Sequence changes in an antibody Fv designed against a YxeA family protein

The target was a YxeA family protein from Lactococcus lactis.

Target sequence (residues cited without a prefix): MNYGTIPYYVQLTQDGKSEKITYNDGTSGTIYRYNLTGYDKSGKSQQVKLIESRILKHDAYLKAAYSKKENVISWEEVKKSEVPVAALEELNSRK

Starting Fv (heavy chain H: and light chain L:, each numbered sequentially): VH: EVQLQQSGPELVKPGASVKISCKTSGYNFTLYTIYWVKQSLGKSLEWIGGNQILKGTTTYKQFFKGKATLTVDKSSSTAYMELRSLTSEDSAVYYCARVEVIKSGKTYFWGQGTSVTVSS VL: DIVMTQSQKFMSTSVGDRVSVTCKSSQNVKKYLAWYQQKPGQSPKALIYSRSTRLSGVPDHFTGSGSGTDFTLTISNVQSADLAEYFCQQYYKGQSTFGGGTKLEIK

Folding the sequences together gives this model.
Amino acid sequence: MNYGTIPYYVQLTQDGKSEKITYNDGTSGTIYRYNLTGYDKSGKSQQVKLIESRILKHDAYLKAAYSKKENVISWEEVKKSEVPVAALEELNSRK
Amino acid sequence: EVQLQQSGPELVKPGASVKISCKTSGYNFTLYTIYWVKQSLGKSLEWIGGNQILKGTTTYKQFFKGKATLTVDKSSSTAYMELRSLTSEDSAVYYCARVEVIKSGKTYFWGQGTSVTVSS
Amino acid sequence: DIVMTQSQKFMSTSVGDRVSVTCKSSQNVKKYLAWYQQKPGQSPKALIYSRSTRLSGVPDHFTGSGSGTDFTLTISNVQSADLAEYFCQQYYKGQSTFGGGTKLEIK
Repeated sequence: MNYGTIPYYVQLTQDGKSEKITYNDGTSGTIYRYNLTGYDKSGKSQQVKLIESRILKHDAYLKAAYSKKENVISWEEVKKSEVPVAALEELNSRK
Repeated sequence: EVQLQQSGPELVKPGASVKISCKTSGYNFTLYTIYWVKQSLGKSLEWIGGNQILKGTTTYKQFFKGKATLTVDKSSSTAYMELRSLTSEDSAVYYCARVEVIKSGKTYFWGQGTSVTVSS
Repeated sequence: DIVMTQSQKFMSTSVGDRVSVTCKSSQNVKKYLAWYQQKPGQSPKALIYSRSTRLSGVPDHFTGSGSGTDFTLTISNVQSADLAEYFCQQYYKGQSTFGGGTKLEIK
């Protein structure tokens, strides 16, 4: 449980933007940045940001734990049926 | 705020295994590496290994391969270290520590330590 | 494995003095070096990372310097609160090792 966060639901309709980086131990890699519009259980929107080391599954639905200070603290993939109705309606209207 | 809360002290017999938890909160768990460090009474710090969570890689100091197993559970933002086949030489305080992997201007936070005592 | 050597296990000094704690690596670890302070009964506290960059909240009388193999933590104008053990750590390329520690005693 991510105490002090608000869940926002997103759908991965675009690949993350790739970026080459040097990690803080001197190793190199590629990360993928996602800038997404997420919706809470009432359909209220929030811009959320993800950083991943791989491209995530296209069209997957995610439940993101968001805080204003840290943006997304964690996320999990959820089934379409687990997305609150108001959030799902907003996600569908943006396709 | 950032917090690393380790599980409580363990008193165990030789040959047993122990699994220490390091629960984190207040930050994006995947943007950090979790290190594990051993400190025997009156001794130096020994790096055991770490989970680079973003890349999903785990690195061990050679001496600790086969002794320690480092895992993470992203859904609970918790890192674990299991120590197997315990002997008296494994008695120590064990720390987890968080190290940022992307941003410069690193923050280093350490757990409070978990005492493991192996006695017959 | 990269060995980190702190050749002095103990150092004695007085309040107001300047001391240098040294650390040598068996291989070039470039700037990927940190310094830690540990007081009795406490978790280690990071002072310096990236060889010379102080962490937020660390007093400016702690200074890190060095090359890729020879590193120094300088404590200027030593205070009684600086009584502690000091460790270097290399963290180059996904591996890490600590030095053996240097205990600073205040006379």

All structures and binding differences reported here were computational predictions, not measurements.

The H:Leu31→Tyr variant was classified as affinity-enhancing in the prediction. In CDR-H1, leucine had simply rested against Ile51. Tyrosine kept that contact and added a hydrogen bond to the Ile51 backbone, while H:Asn28 gained a hydrogen bond to the Ile73 backbone and H:Val101 packed against Asn24. A ring bearing a hydroxyl probably suited this strand because it could engage both a nonpolar side chain and the polar main chain. This variant became the parent sequence.

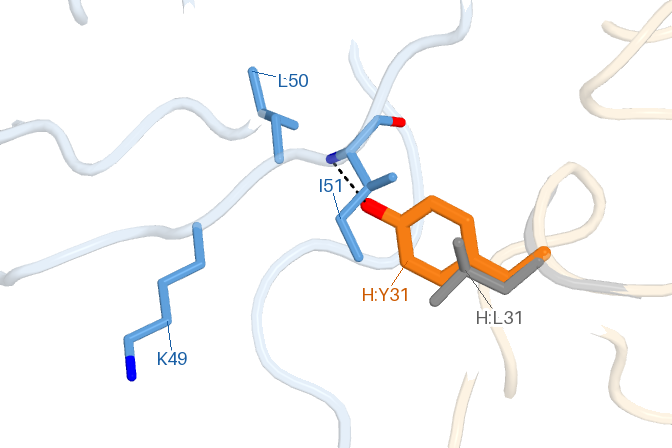
H:Leu31→Tyr beside Lys49, Leu50 and Ile51, with the old side chain in gray, the new one in orange and target residues in blue. In every panel, a dashed line is a polar contact in that particular model; the text follows the consensus of the predictions, so the two can differ.

In the L:Tyr91→Ile variant, predicted recognition of the target was poorer. Either side chain at this CDR-L3 position only grazed Asn24 and Asp25, but with isoleucine, H:Val101 lost its main-chain hydrogen bond and its packing with Asn24. The tyrosine may therefore have acted indirectly, supporting the neighboring CDR-H3 loop. It was retained.

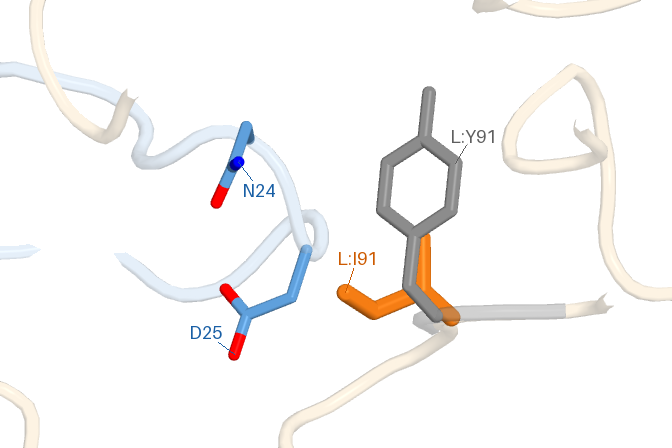
L:Tyr91→Ile near Asn24 and Asp25.

H:Tyr32→Phe + H:Leu54→Phe + H:Lys103→Pro + L:Gly94→Glu made predicted binding much weaker. In the parent sequence, H:Tyr32 had no stable target contact, H:Leu54 lay along Ile51 to Ser53, H:Lys103 formed a salt bridge with Glu70, and the L:Gly94 backbone was hydrogen-bonded to Asp25. The variant could not be placed reliably on the target, so its contacts were unknown. Proline may have distorted CDR-H3, and glutamate may have repelled Asp25, but no single change could be blamed. The set was discarded.

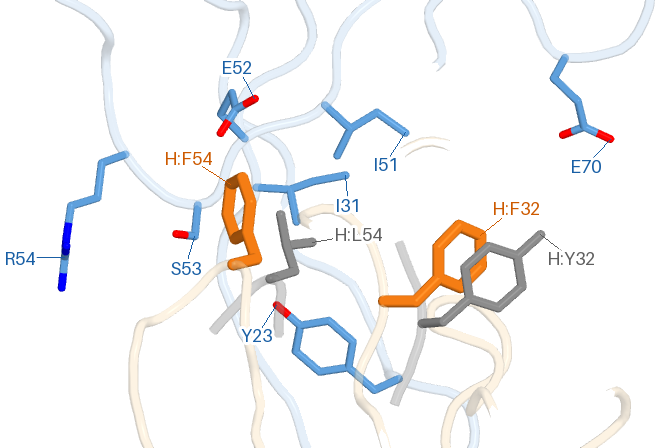
H:Leu54→Phe and H:Tyr32→Phe overlaid on the parent pose, with target residues including Tyr23, Ile51, Ser53 and Glu70.

With H:Tyr31→Arg + L:Tyr32→Asp, the Fv was predicted to bind much more loosely. Arginine preserved the interactions with Ile51 and added a salt bridge to Glu52, but aspartate in CDR-L1 gave up the tyrosine's packing against Asn24, Asp25 and Gly26. The Fv shifted, bringing H:Val2 to Glu70 and H:Thr33 to Asn24 while drawing H:Leu54 and H:Ile102 off Ile51. Replacing a ring with a negative charge near Asp25 plausibly contributed to the decline. Neither change was kept.

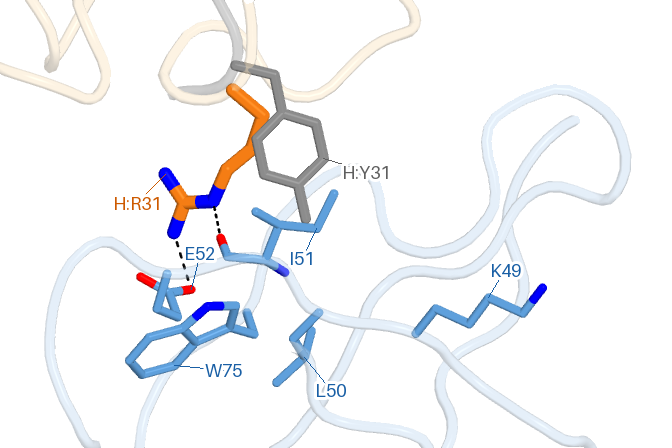
H:Tyr31→Arg with Lys49, Leu50, Ile51, Glu52 and Trp75.

The H:Leu54→Phe + H:Ile102→Phe variant was predicted to be affinity-enhancing. In CDR-H2, H:Phe54 kept the leucine's contacts with Ile51, Glu52 and Ser53, including the backbone hydrogen bond to Ser53, and also reached Tyr23 and Ile31. In CDR-H3, H:Phe102 extended from Ile51 to Ile21 and Tyr23. The larger rings appeared to cover this hydrophobic surface more fully, although H:Val101 no longer packed against Asn24. Both changes entered the parent sequence.

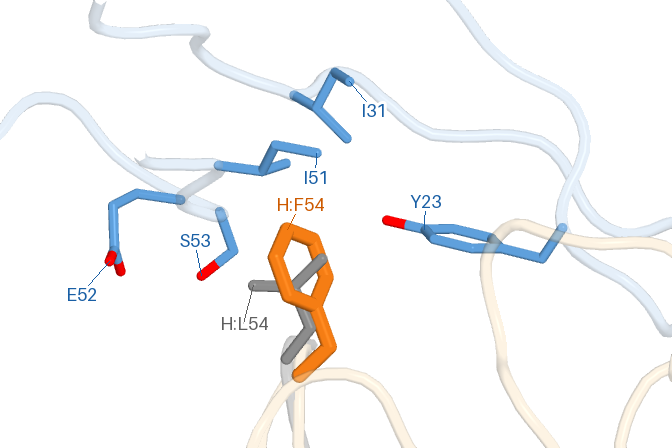
H:Leu54→Phe with Tyr23, Ile31, Ile51, Glu52 and Ser53.

In the L:Tyr32→Arg variant, modelled recognition was poorer. Arginine found no lasting contact, despite the negative charge on Asp25. Packing against Asn24 to Gly26 disappeared, as did the backbone hydrogen bonds from L:Lys93 and L:Gly94 to Asp25 and the L:Lys93 contact with Thr27. This suggested that the target loop needed a flat ring to rest on more than a complementary charge. The change was rejected.

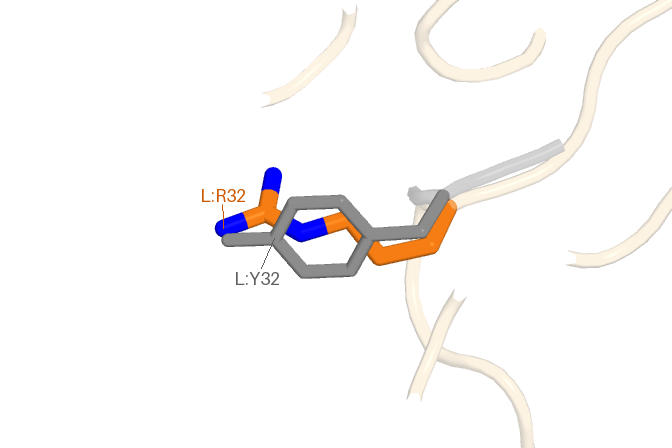
L:Tyr32→Arg with the parent overlaid on the new pose and no target residue near enough to draw.

H:Val99→Met + H:Glu100→Pro + L:Leu55→Ala + L:Lys93→Gly made computed binding stronger. The changed residues gained no contacts themselves. H:Met99 only brushed Asn24, as valine had, H:Pro100 kept the backbone hydrogen bond to Asn24, and L:Ala55 remained off the interface. L:Gly93 lost the contact with Thr27 but preserved the main-chain bond to Asp25. The gain appeared at H:Lys103, which now lay along Thr22, Tyr23 and Asn24. Proline may have stiffened CDR-H3 in a favorable shape, though its effect was not isolated. All four changes were carried forward.

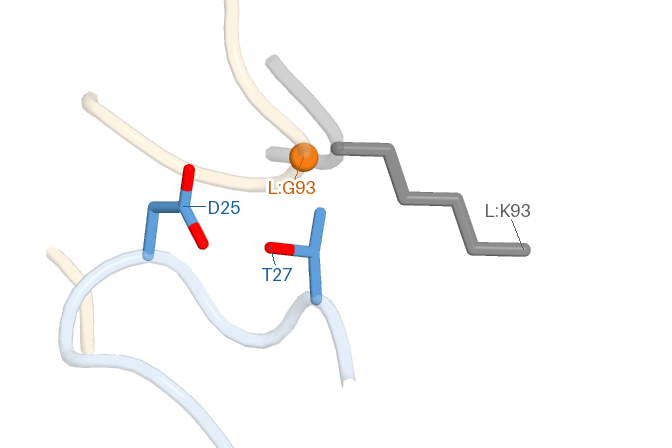
L:Lys93→Gly beside Asp25 and Thr27.

With L:Tyr92→Phe, the Fv was expected to bind about as tightly as the parent sequence. Tyrosine at this CDR-L3 position had touched Gly26, whereas phenylalanine only skimmed Asp25, and H:Tyr27 also lost its packing against Glu70. These contacts apparently contributed little. The parent sequence was unchanged.

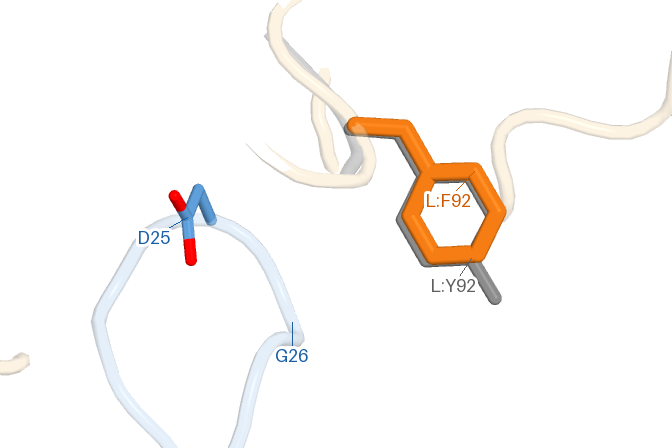
L:Tyr92→Phe near Asp25 and Gly26.

The H:Val101→Arg variant was predicted to be strongly affinity-reducing. The main-chain hydrogen bond with Asn24 survived, but arginine lay against Ile51, whereas valine had packed against Tyr23. H:Lys103 also left Tyr23, and L:Tyr92 left Gly26. A long, charged side chain probably fitted this hydrophobic patch poorly and disrupted the packing around Tyr23. Valine was retained.

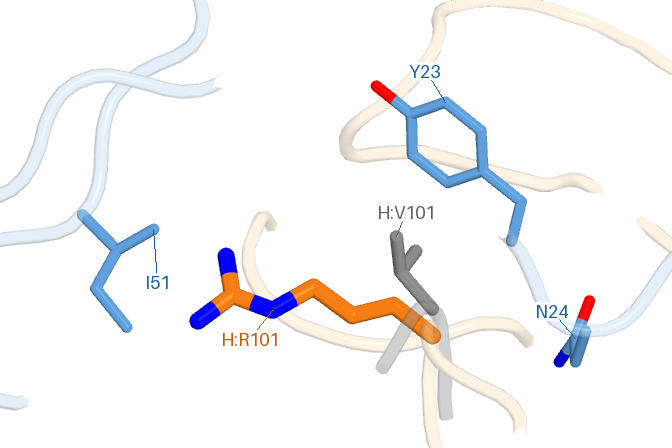
H:Val101→Arg with Tyr23, Asn24 and Ile51.

In the H:Tyr27→Arg + H:Tyr31→Leu + L:Tyr32→Leu + L:Gly93→Pro variant, predicted recognition was far poorer. H:Arg27 scarcely reached Glu70, H:Leu31 lost the tyrosine's hold on Ile51, and L:Leu32 contacted Asp25 but no longer Asn24 or Gly26. L:Pro93, which has no amide hydrogen and restricts the backbone, lost the main-chain bond to Asp25. Contacts from H:Lys103 to Thr22 and from L:Tyr92 to Gly26 also lapsed. New packing of H:Met99 against Asn24 and Asp25 evidently did not compensate, and the set was dropped.

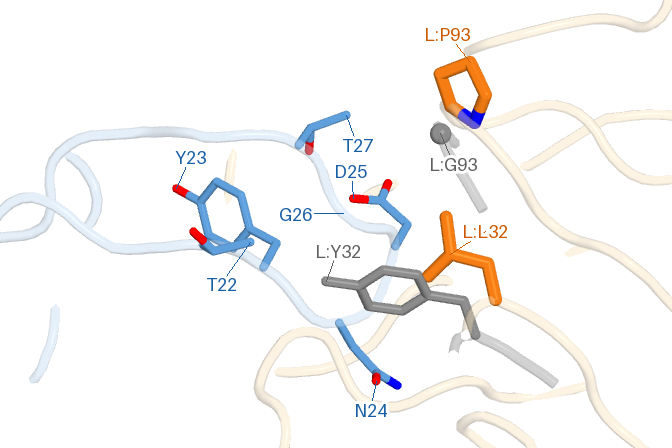
L:Tyr32→Leu and L:Gly93→Pro along the target segment from Thr22 to Thr27.

H:Lys55→Ile + L:Tyr92→Phe made essentially no difference to predicted binding. In CDR-H2, the lysine's packing against Tyr23 gave way to glancing contact with Tyr23 and Ser53, and L:Phe92 again left Gly26. Both positions seemed peripheral, and neither change was adopted.

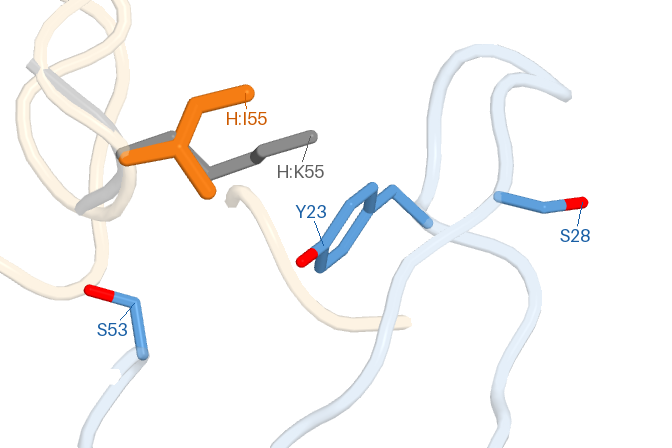
H:Lys55→Ile near Tyr23, Ser28 and Ser53.

With H:Tyr31→Ile + H:Phe54→Leu + H:Phe102→Ile + H:Lys103→Leu, the Fv was modelled as binding far more loosely. H:Ile31 lost the packing and hydrogen bond with Ile51, and H:Leu54 no longer reached the target's Tyr23 or Ile31. H:Ile102 and H:Leu103 both left Tyr23 and made only marginal contacts. Hydrogen bonds from H:Asn28 to Ile73 and from H:Tyr108 to Asn24 also broke, although L:Tyr91 gained contact with Asp25. Since every replacement was nonpolar, the result suggested that hydrophobicity was insufficient without suitable reach and shape. The parent sequence was kept.

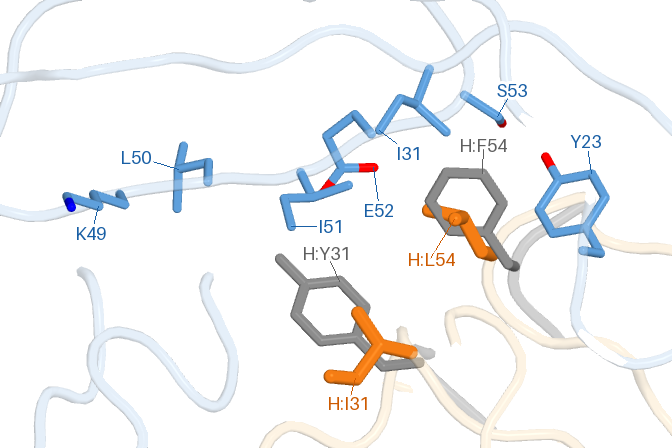
H:Phe54→Leu and H:Tyr31→Ile with the target's Tyr23, Ile31 and Lys49 to Ser53.

The H:Thr57→Lys variant was classified as roughly affinity-neutral in the prediction. Neither residue at this CDR-H2 position made a persistent contact, which probably explained why the added length and charge were tolerated. The change was not carried forward.

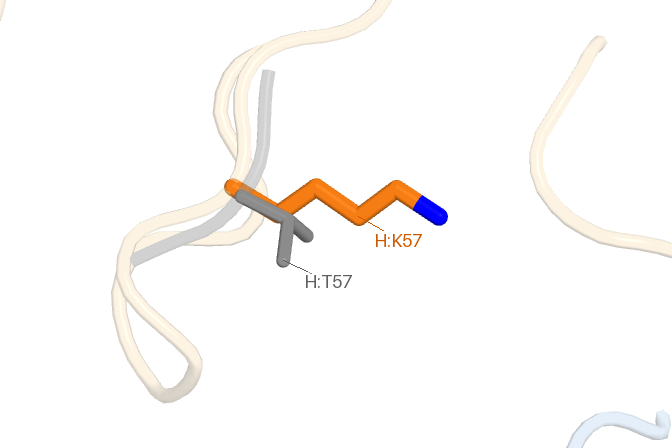
H:Thr57→Lys, with no target residue close enough to show.

In the H:Asn28→Trp + H:Phe54→Leu + H:Lys103→Ile + H:Tyr108→Thr variant, computed recognition was much poorer. Tryptophan still touched Ile73 but lacked the asparagine's hydrogen bonds to the Val72 and Ile73 backbone. H:Leu54 stopped packing against Tyr23, Ile31 and Ser53, H:Ile103 retained only Asn24, and H:Thr108 lost the hydrogen bond to Asn24. These combined losses appeared to outweigh a new salt bridge from H:Lys106 to Glu70 and contact between L:Tyr91 and Asp25. The variant was rejected.

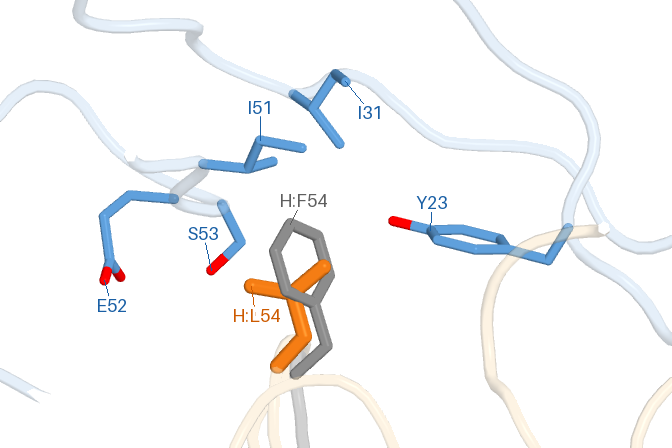
H:Phe54→Leu beside Tyr23, Ile31, Ile51, Glu52 and Ser53.

H:Tyr27→Phe left predicted binding about the same. Without its hydroxyl, this CDR-H1 ring went from resting against Glu70 to grazing Glu70 and Ile73, and L:Tyr92 lost contact with Gly26. As with L:Tyr92→Phe, these contacts appeared dispensable. The parent sequence kept its tyrosine.

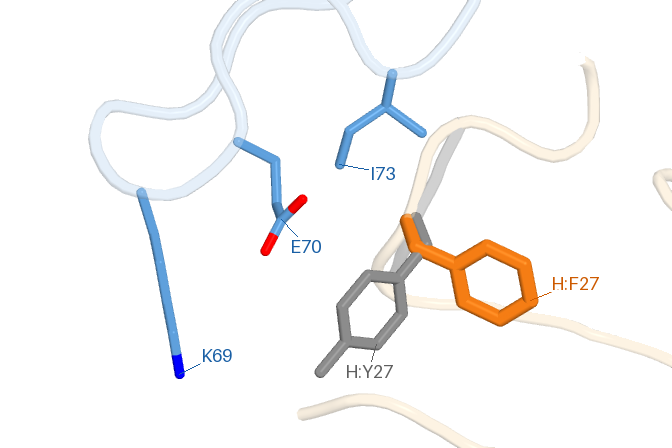
H:Tyr27→Phe near Lys69, Glu70 and Ile73.

With H:Phe102→Leu + L:Arg51→Ala, the Fv was predicted to bind more loosely. Leucine held on to Tyr23 and Ile51 but fell short of Ile21, and H:Lys103 lost Thr22, while H:Lys106 again gained a salt bridge to Glu70. Neither L:Arg51 nor L:Ala51 in CDR-L2 engaged the target, so loss of the ring was the likelier cause, although an indirect light-chain effect could not be excluded. Neither change was kept.

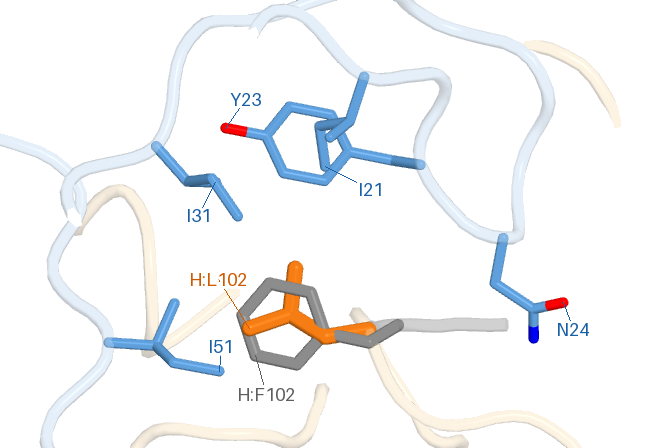
H:Phe102→Leu with Ile21, Tyr23, Asn24, Ile31 and Ile51.

The best design overall carried H:Leu31→Tyr + H:Leu54→Phe + H:Val99→Met + H:Glu100→Pro + H:Ile102→Phe + L:Leu55→Ala + L:Lys93→Gly. It was predicted to bind far better than the starting Fv, and its interface was modelled with confidence.

Final Fv: VH: EVQLQQSGPELVKPGASVKISCKTSGYNFTYYTIYWVKQSLGKSLEWIGGNQIFKGTTTYKQFFKGKATLTVDKSSSTAYMELRSLTSEDSAVYYCARMPVFKSGKTYFWGQGTSVTVSS VL: DIVMTQSQKFMSTSVGDRVSVTCKSSQNVKKYLAWYQQKPGQSPKALIYSRSTRASGVPDHFTGSGSGTDFTLTISNVQSADLAEYFCQQYYGGQSTFGGGTKLEIK

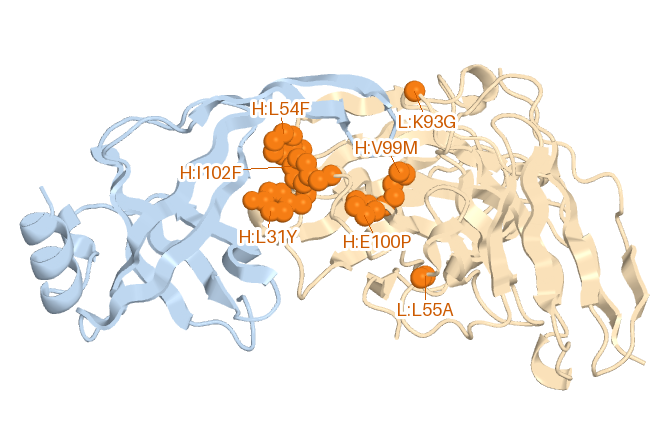
The final complex, with the target in pale blue, the Fv in pale orange and side chains that differ from the start as orange spheres.

Taken together, the predictions favored aromatic coverage of the target's hydrophobic surface at Ile21, Tyr23, Ile31 and Ile51. H:Phe54 and H:Phe102 supplied it, alongside the compact H:Val101 against Tyr23. Exposed strand backbone was well served by hydrogen-bonding side chains, with H:Tyr31 at Ile51 and H:Asn28 at Val72 and Ile73. Around the Asn24–Asp25 loop, the favored arrangement combined backbone hydrogen bonds from H:Pro100, H:Val101, L:Gly93 and L:Gly94, a hydrogen bond from H:Tyr108, and packing from L:Tyr32, L:Tyr91 and the long side chain of H:Lys103.

The predictions disfavored charged replacements for L:Tyr32, arginine in place of H:Val101, and variants that exchanged the central aromatic rings for aliphatic side chains. New salt bridges to Glu52 or Glu70 did not rescue variants that had lost packing. H:Tyr27, H:Lys55, H:Thr57 and L:Tyr92 tolerated the changes in the neutral variants, but those changes offered no predicted gain.